# Reshaping a minibinder against a GrpB family protein

A tryptophan on a short helix near the N terminus offers its broad aromatic ring at the binding site of the target, a GrpB family protein from the Terrabacteria group. The binder is a 72-residue miniprotein with three helices. All structures and outcomes here are computed predictions about the interface, not measurements.

Target sequence: MTRSDAQDDWPRWATEPIEIVQWSPEWARQAEEEIRALEILLSPWLTAGIEHVGSTAVQGLAAKPVLDLMAGVASLDTAAEVVEVLAANDWHFVPLDLDDRPFRRFFVKVQEGRRFAHLQTIETSDSRWSDQLTFRDSLRADESLANDYAELKRRLAAEYAEDREAYTEAKNNFVQSVLRPNDE

Starting binder: MTDEEMFEIFKEFLRLLLEYLKKRKKGKNLFNASFSREEFIEAFDEVMKKHGFDLDPEELEDQFEKFIYFIL

This is the structural model for those sequences.
């Protein structure tokens, strides 16, 4: 095999910076469309609806242009056909041992050659279900807080471009300060 | 390489994992199967070779981690 020089043409997926862009009203419309379709597909397994969460769910909040959707289920131990149903609709399952987050099941949708949306299924009894809703709702209710989060994300993207762990930890600290403002 | 091409690699990767399950682990699906890191890397290597990339072991592991970072 004489393909060592092919490494100069290596895909740029691992080195591209995080792009934070201005909030778009299309994100709300796109999320509503996807949620309607997903509620039909997932109705046998849902115990709560499907929620638009994350930064794209907060009007006016600059974010990476990837929708975050969260489906509430009674149990993550769903029938094998969930993966097949979602894959037939362009939602691709990330194997559990790769995602390494046992509290969820995680799917990625690609549209027009780009990452379009994430879907996570979470048991409605897990605190992360309500926490993500509370965080979203807090930012929706407080424009100054949402602006602080947007500025934090821009600063972290610039400072920790090559240190995902530090980026994630600093973001988590902000999220916890919103969820548990006294001593958390 | 475009994001579309990178996601085609991801879909091929998943297809290979499914073939592995059908051949060796009846009754399992991607939702409940357990794969070792070595099994993931072997599948990734096979897809990359189909796309003309023959990576040495150290680069293969590095690029696999970057591939997963891209997907998540």
């Amino acid at each position: 095999m004489t393909r060592s020089d092919a490494q100069d043409d290596w895909p740029r997926w691992a080195t591209e910076p995080i792009e934070i862009v201005q909030w778009s009203p299309e994100w709300a419309r796109q999320a509503e469309e996807e949620i309607r379709a997903l509620e039909i597909l997932l109705s046998p397994w849902l115990t709560a609806g499907i929620e638009h969460v994350g930064s794209t769910a907060v009007q006016g909040l600059a974010a990476k242009p990837v929708l975050d959707l969260m489906a509430g289920v009674a149990s993550l131990d769903t029938a094998a056909e969930v993966v097949e149903v979602l894959a037939a609709n362009d939602w691709h399952f990330v194997p559990l041992d790769l995602d390494d987050r046992p509290f969820r099941r995680f799917f990625v949708k690609v549209q027009e050659g780009r990452r379009f949306a994430h879907l996570q299924t979470i048991e409605t009894s897990d605190s992360r279900w309500s926490d993500q809703l509370t965080f979203r709702d807090s930012l929706r209710a407080d424009e100054s807080l949402a602006n602080d989060y947007a500025e934090l994300k821009r600063r972290l993207a610039a400072e920790y471009a090559e240190d995902r762990e530090a980026y994630t930890e600093a973001k988590n600290n902000f999220v916890q300060s919103v969820l548990r403002p006294n001593d958390e | 390489m475009t994001d579309e091409e990178m996601f085609e690699i991801f879909k091929e990767f998943l297809r290979l994992l499914l073939e592995y399950l059908k051949k060796r682990k009846k009754g399992k699906n991607l939702f409940n199967a357990s794969f070792s890191r070595e099994e993931f890397i072997e599948a990734f290597d096979e897809v990359m070779k189909k796309h003309g990339f023959d990576l040495d072991p150290e680069e293969l592991e590095d690029q696999f981690e970057k591939f997963i970072y891209f997907i998540l």

Each step makes one or more swaps in the incumbent, the best binder so far.

1. If the binder carries p.Phe7Pro + p.Lys11Ile + p.Phe53Arg, does its binding get stronger? No, it is predicted to weaken greatly. In the incumbent, Phe7 rests on target Val110 and Arg115, Lys11 on target His92, and loop residue Phe53 on target Ala6, Trp10 and Pro11. The variant cannot be placed reliably. Proline may disrupt the first helix and arginine may suit the nonpolar patch poorly, but this step cannot separate the swaps.

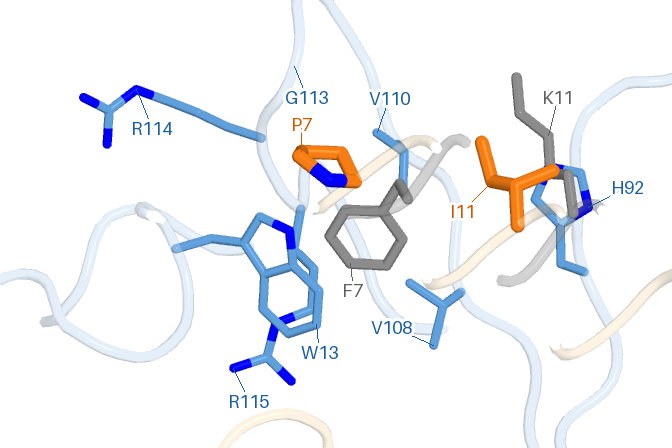
The p.Phe7Pro + p.Lys11Ile swaps, with old side chains gray, new ones orange, and target residues including His92, Val110 and Arg115 blue. Here and below, any dashes link polar atoms that lie close in one sampled model; a bond that most other predictions lack is treated as absent in the text.

2. Does p.Lys11Ile alone make the binder stick better? No, predicted binding is far worse. The binder docks differently, with Ile11 against target Leu98 instead of His92. The branched, nonpolar side chain may favor a greasier neighbor at the expense of the original arrangement.

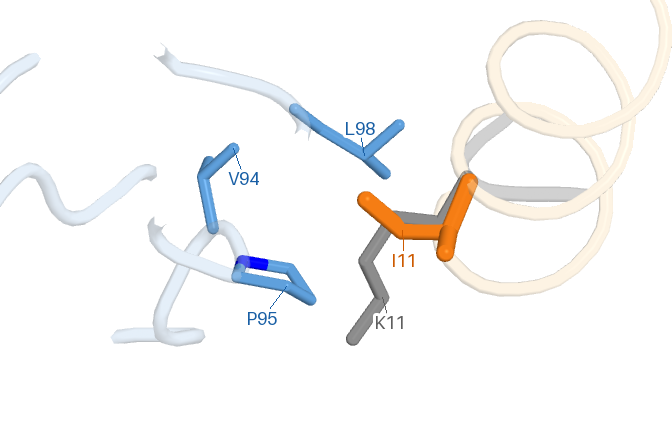
The p.Lys11Ile swap near target Val94, Pro95 and Leu98, with the old binder overlaid on the new pose.

3. With p.Glu4Pro + p.Phe31Ser, does the binder become less sticky? No, it is predicted to become stickier, and this variant is the new incumbent. Binder position 4, early in the first helix, loses a backbone hydrogen bond to target Gly113. In the binder's loop, Phe31 lies against a patch including target Val83, Phe93 and Arg105; Ser31 keeps the last two and hydrogen-bonds to the arginine. The binder shifts, bringing its Phe10 onto target Val108 and its Lys11 onto target Val110. Either swap could account for the gain.

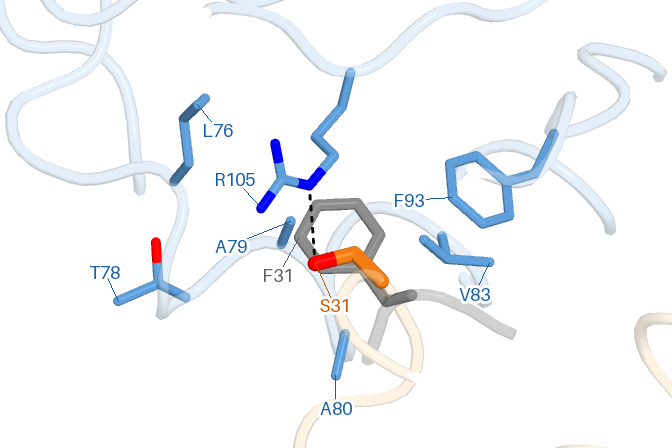
The p.Phe31Ser swap among target Val83, Phe93 and Arg105.

4. Does the p.Ser34Arg variant bind more tightly than the incumbent? No, far less tightly in the prediction. Binder loop residue Ser34 only grazes target Asp97. Arginine might seem a natural partner for that acid, yet no dependable complex emerges. Its bulk may disturb the loop, though the contacts leave the cause open.

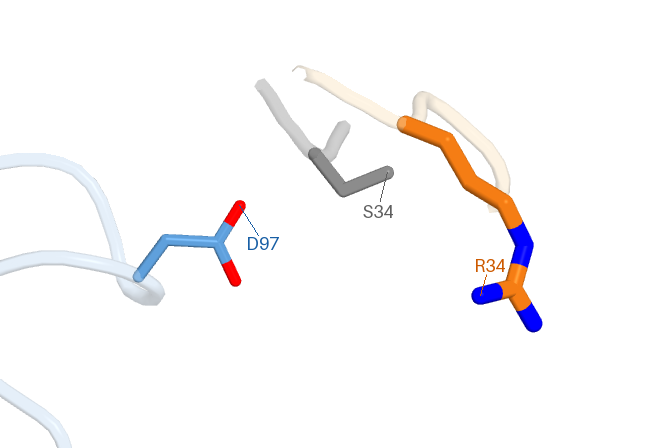
The p.Ser34Arg swap beside target Asp97, overlaid on the earlier pose.

5. Should p.Phe10Arg + p.Leu55Tyr + p.Phe70Glu go into affinity maturation? No, the combination is predicted to undermine binding severely. The incumbent's Phe10, Leu55 and Phe70 touch target Val108, Met1 and Trp13, respectively, while the variant's placement is uncertain. Putting charges where two helical phenylalanines meet nonpolar partners is a plausible cause.

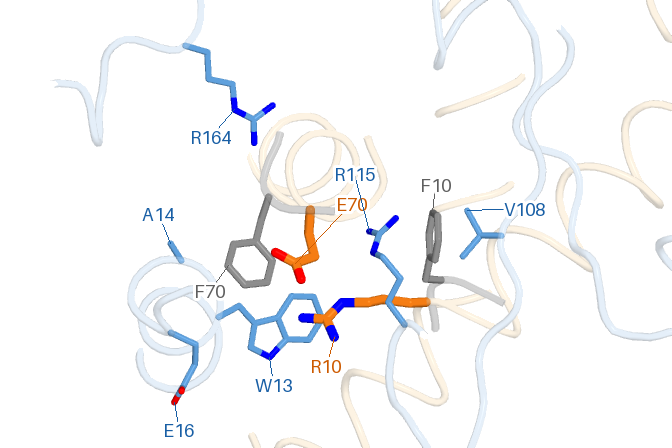
The p.Phe10Arg + p.Phe70Glu swaps near target Trp13 and Val108, overlaid on the earlier pose.

6. Is the target bound less tightly after p.Phe70Ser + p.Ile71Leu? Yes, the modelled hold is much looser. In the binder's third helix, Phe70 leans on target Trp13 and Ile71 makes a backbone hydrogen bond to target Arg115. The variant finds no convincing fit. Leucine can offer the same backbone bond, so the lost aromatic ring is the likelier culprit.

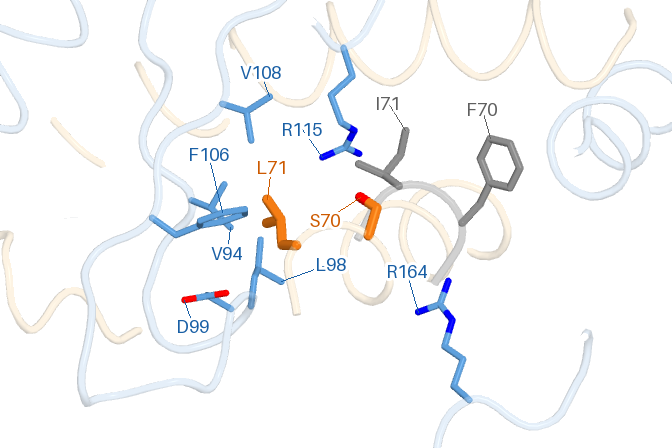
The p.Phe70Ser + p.Ile71Leu swaps near target Val94, Phe106 and Arg115, overlaid on the earlier pose.

7. If the binder carries p.Phe10Met, does binding strengthen? Yes, it is predicted to, and the swap is kept. Binder Phe10 presses on target Val108, whereas methionine only brushes Val108 and Val110. Elsewhere, binder Ile71 gains target Val94, binder Leu72 trades target Leu98 for Asp99 and Phe106, and a backbone hydrogen bond to target Thr2 disappears. A flexible side chain in the first helix may let the binder's C terminus settle better.

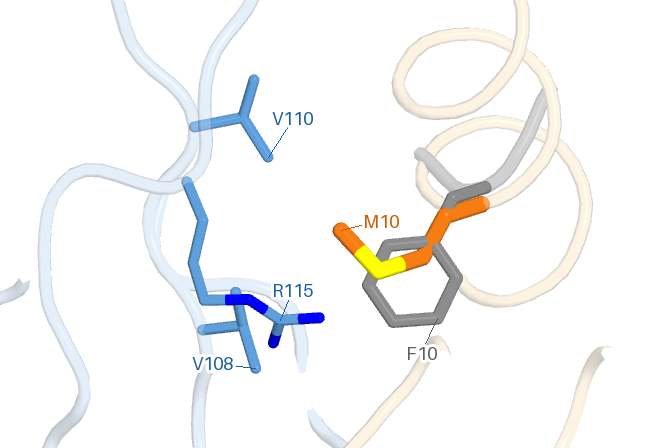
The p.Phe10Met swap beside target Val108, Val110 and Arg115.

8. In your view, does p.Phe70Leu + p.Leu72Asp help the binder stick? No, computed binding is far worse. The incumbent's Phe70 contacts target Trp13 and Glu16, and its terminal Leu72 contacts target Asp99 and Phe106. The variant docks another way, with its Leu70 on target Asp131, Gln132 and Phe135, and its Asp72 forming salt bridges to target Arg101 and Arg164. These charge pairs apparently cannot replace the original packing.

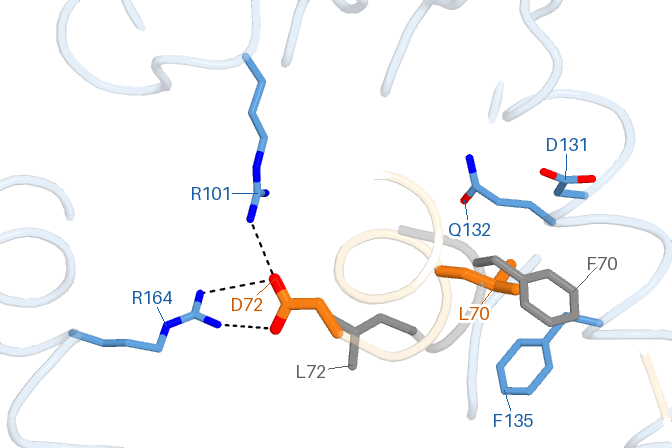
The p.Phe70Leu + p.Leu72Asp swaps near target Arg101, Phe135 and Arg164, with the old binder overlaid on the new pose.

9. Does p.Met48Asn leave the binder less sticky? Yes, it is predicted to be much less sticky. Met48, in the binder's second helix, nestles against target Trp10 and Trp13. With asparagine, no trustworthy arrangement appears, probably because a short polar amide cannot cover those rings as methionine does.

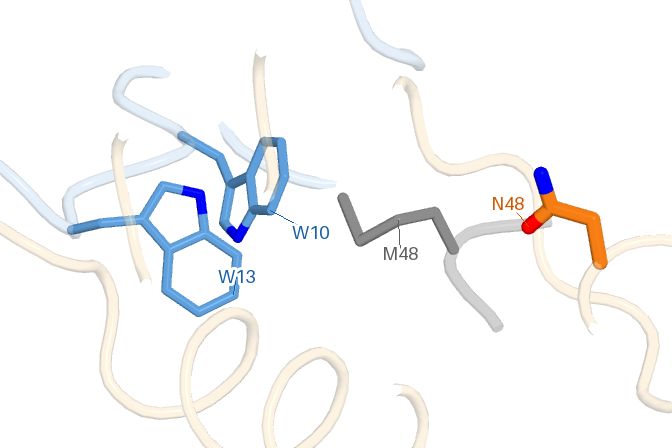
The p.Met48Asn swap beside target Trp10 and Trp13, overlaid on the earlier pose.

10. Does the p.Asn32Gln variant bind more tightly than the incumbent? No, predicted binding is about the same, and the incumbent stays. Binder loop residue Asn32 hydrogen-bonds to target Asp77 and Arg105, while the longer glutamine merely skims Asp77. Binder Ser31 also loses its bond to the backbone of target Leu76. These bonds may add little net stability, since water can replace them.

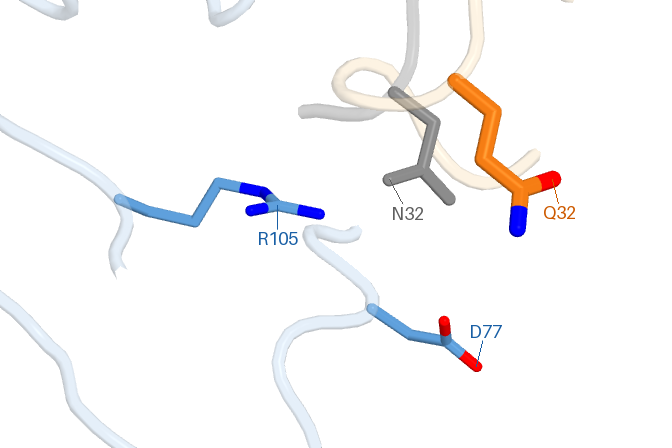
The p.Asn32Gln swap beside target Asp77 and Arg105.

11. Does p.Phe53Leu belong in affinity maturation? No, it is expected to undermine binding badly. Binder Phe53 lies against target Arg3 and Trp10, and leucine retains only the tryptophan. The binder shifts, shedding contacts with target Val83, Leu98 and Phe106. A flat ring seems to brace this loop in a way that hydrophobicity alone does not.

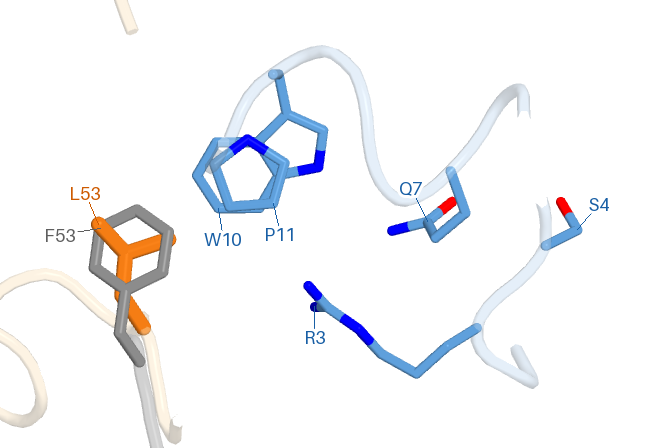
The p.Phe53Leu swap near target Arg3, Trp10 and Pro11.

12. Is the target held less tightly after p.Leu17Ala + p.Phe35Leu + p.Ile71Leu? No, it is predicted to be held more tightly, and all three swaps carry forward. Binder positions 17, in the first helix, and 35, in the following loop, ease off target Pro95, while binder Leu21 moves onto it. Binder Leu35 and Leu71 preserve backbone hydrogen bonds to target Asp97 and Arg115, respectively, although position 71 loses target Val94. Smaller side chains may improve the fit around the proline, but no swap is isolated.

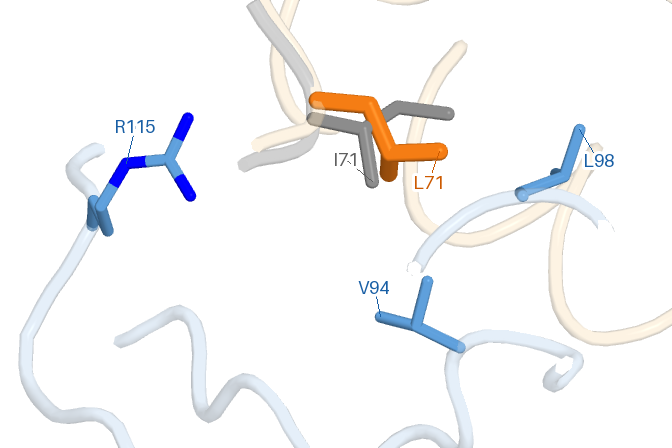
The p.Ile71Leu swap near target Val94, Leu98 and Arg115.

13. If the binder carries p.Leu21Phe + p.Phe53Leu + p.Leu72Met, does binding get stronger? No, modelled binding weakens sharply. Binder position 21 loses target Phe93 and Pro95, and position 72 loses target Phe106. Binder Leu53 keeps target Trp10 but exchanges Met1 and Arg3 for Ala6 and Gln7. That swap is harmful alone in step 11, so the cost of the other two is unclear.

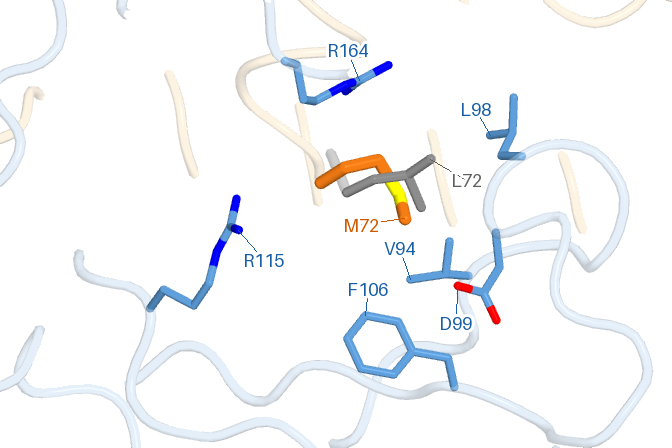
The p.Leu72Met swap near target Leu98, Asp99 and Phe106.

14. Does p.Leu55Trp + p.Tyr69Asp make the binder stick better? No, predicted binding is much worse. Binder loop residue Leu55 has no consistent partner, and tryptophan there reaches target Pro11. In the third helix, binder Tyr69 makes a backbone hydrogen bond to target Arg164, which aspartate hardly contacts despite its opposite charge. Aspartate may destabilize the helix, or tryptophan may crowd the loop.

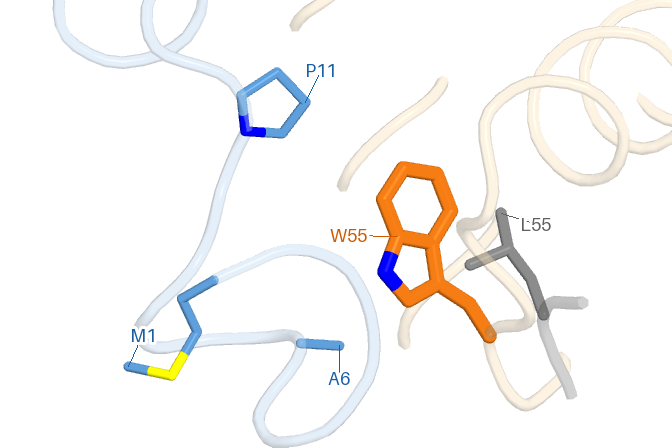
The p.Leu55Trp swap near target Met1, Ala6 and Pro11.

15. With p.Ile9Ala, does the binder become less sticky? Yes, far less sticky, according to the prediction. Ile9, in the binder's first helix, touches target Trp10 and Trp13, and the alanine variant has no reliable docking position. A lone methyl group probably leaves a gap beside the rings.

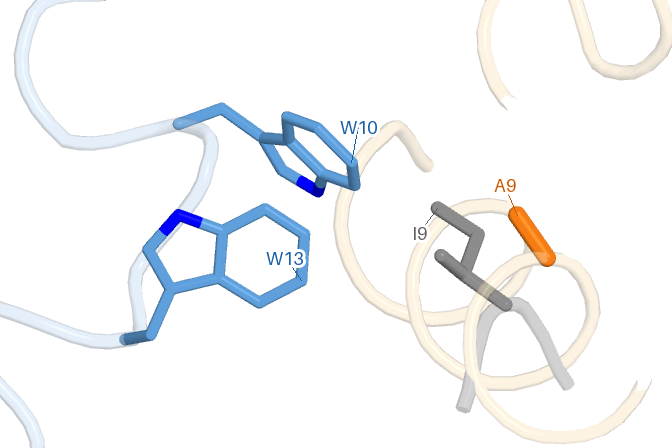
The p.Ile9Ala swap beside target Trp10 and Trp13, overlaid on the earlier pose.

The best design comes from step 12 and is predicted to bind far better than the start, with a confidently modelled interface. It carries p.Glu4Pro + p.Phe10Met + p.Leu17Ala + p.Phe31Ser + p.Phe35Leu + p.Ile71Leu.

Final binder: MTDPEMFEIMKEFLRLALEYLKKRKKGKNLSNASLSREEFIEAFDEVMKKHGFDLDPEELEDQFEKFIYFLL

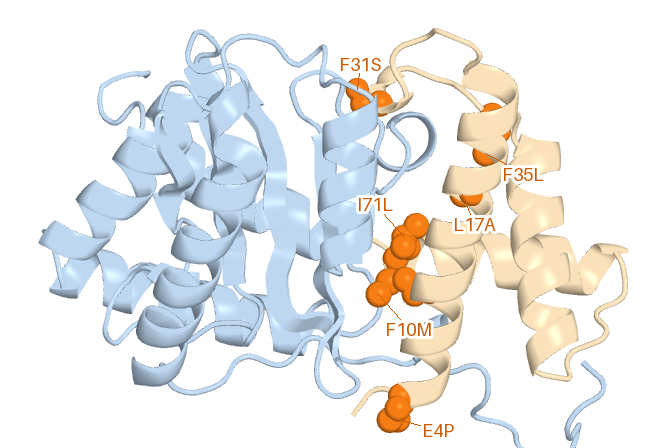
The final complex, with the target pale blue, the binder pale orange, and side chains that differ from the start as orange spheres.

The predictions favor a binder that surrounds target Trp10 and Trp13 with substantial nonpolar side chains. Single swaps support binder Ile9, Met48 and an aromatic Phe53, while combined swaps point to Phe70. They also favor keeping binder Lys11 beside target His92 and a small Ser34 near target Asp97.

Elsewhere, less bulk can suit the site. Methionine is preferred to phenylalanine at binder position 10, and smaller residues at 17, 31 and 35 appear in favored combinations that retain backbone hydrogen bonds to target Asp97 and Arg115. The predictions discourage shrinking the side chains around the tryptophans, making them polar, or adding a charge simply because the target has an opposite one nearby.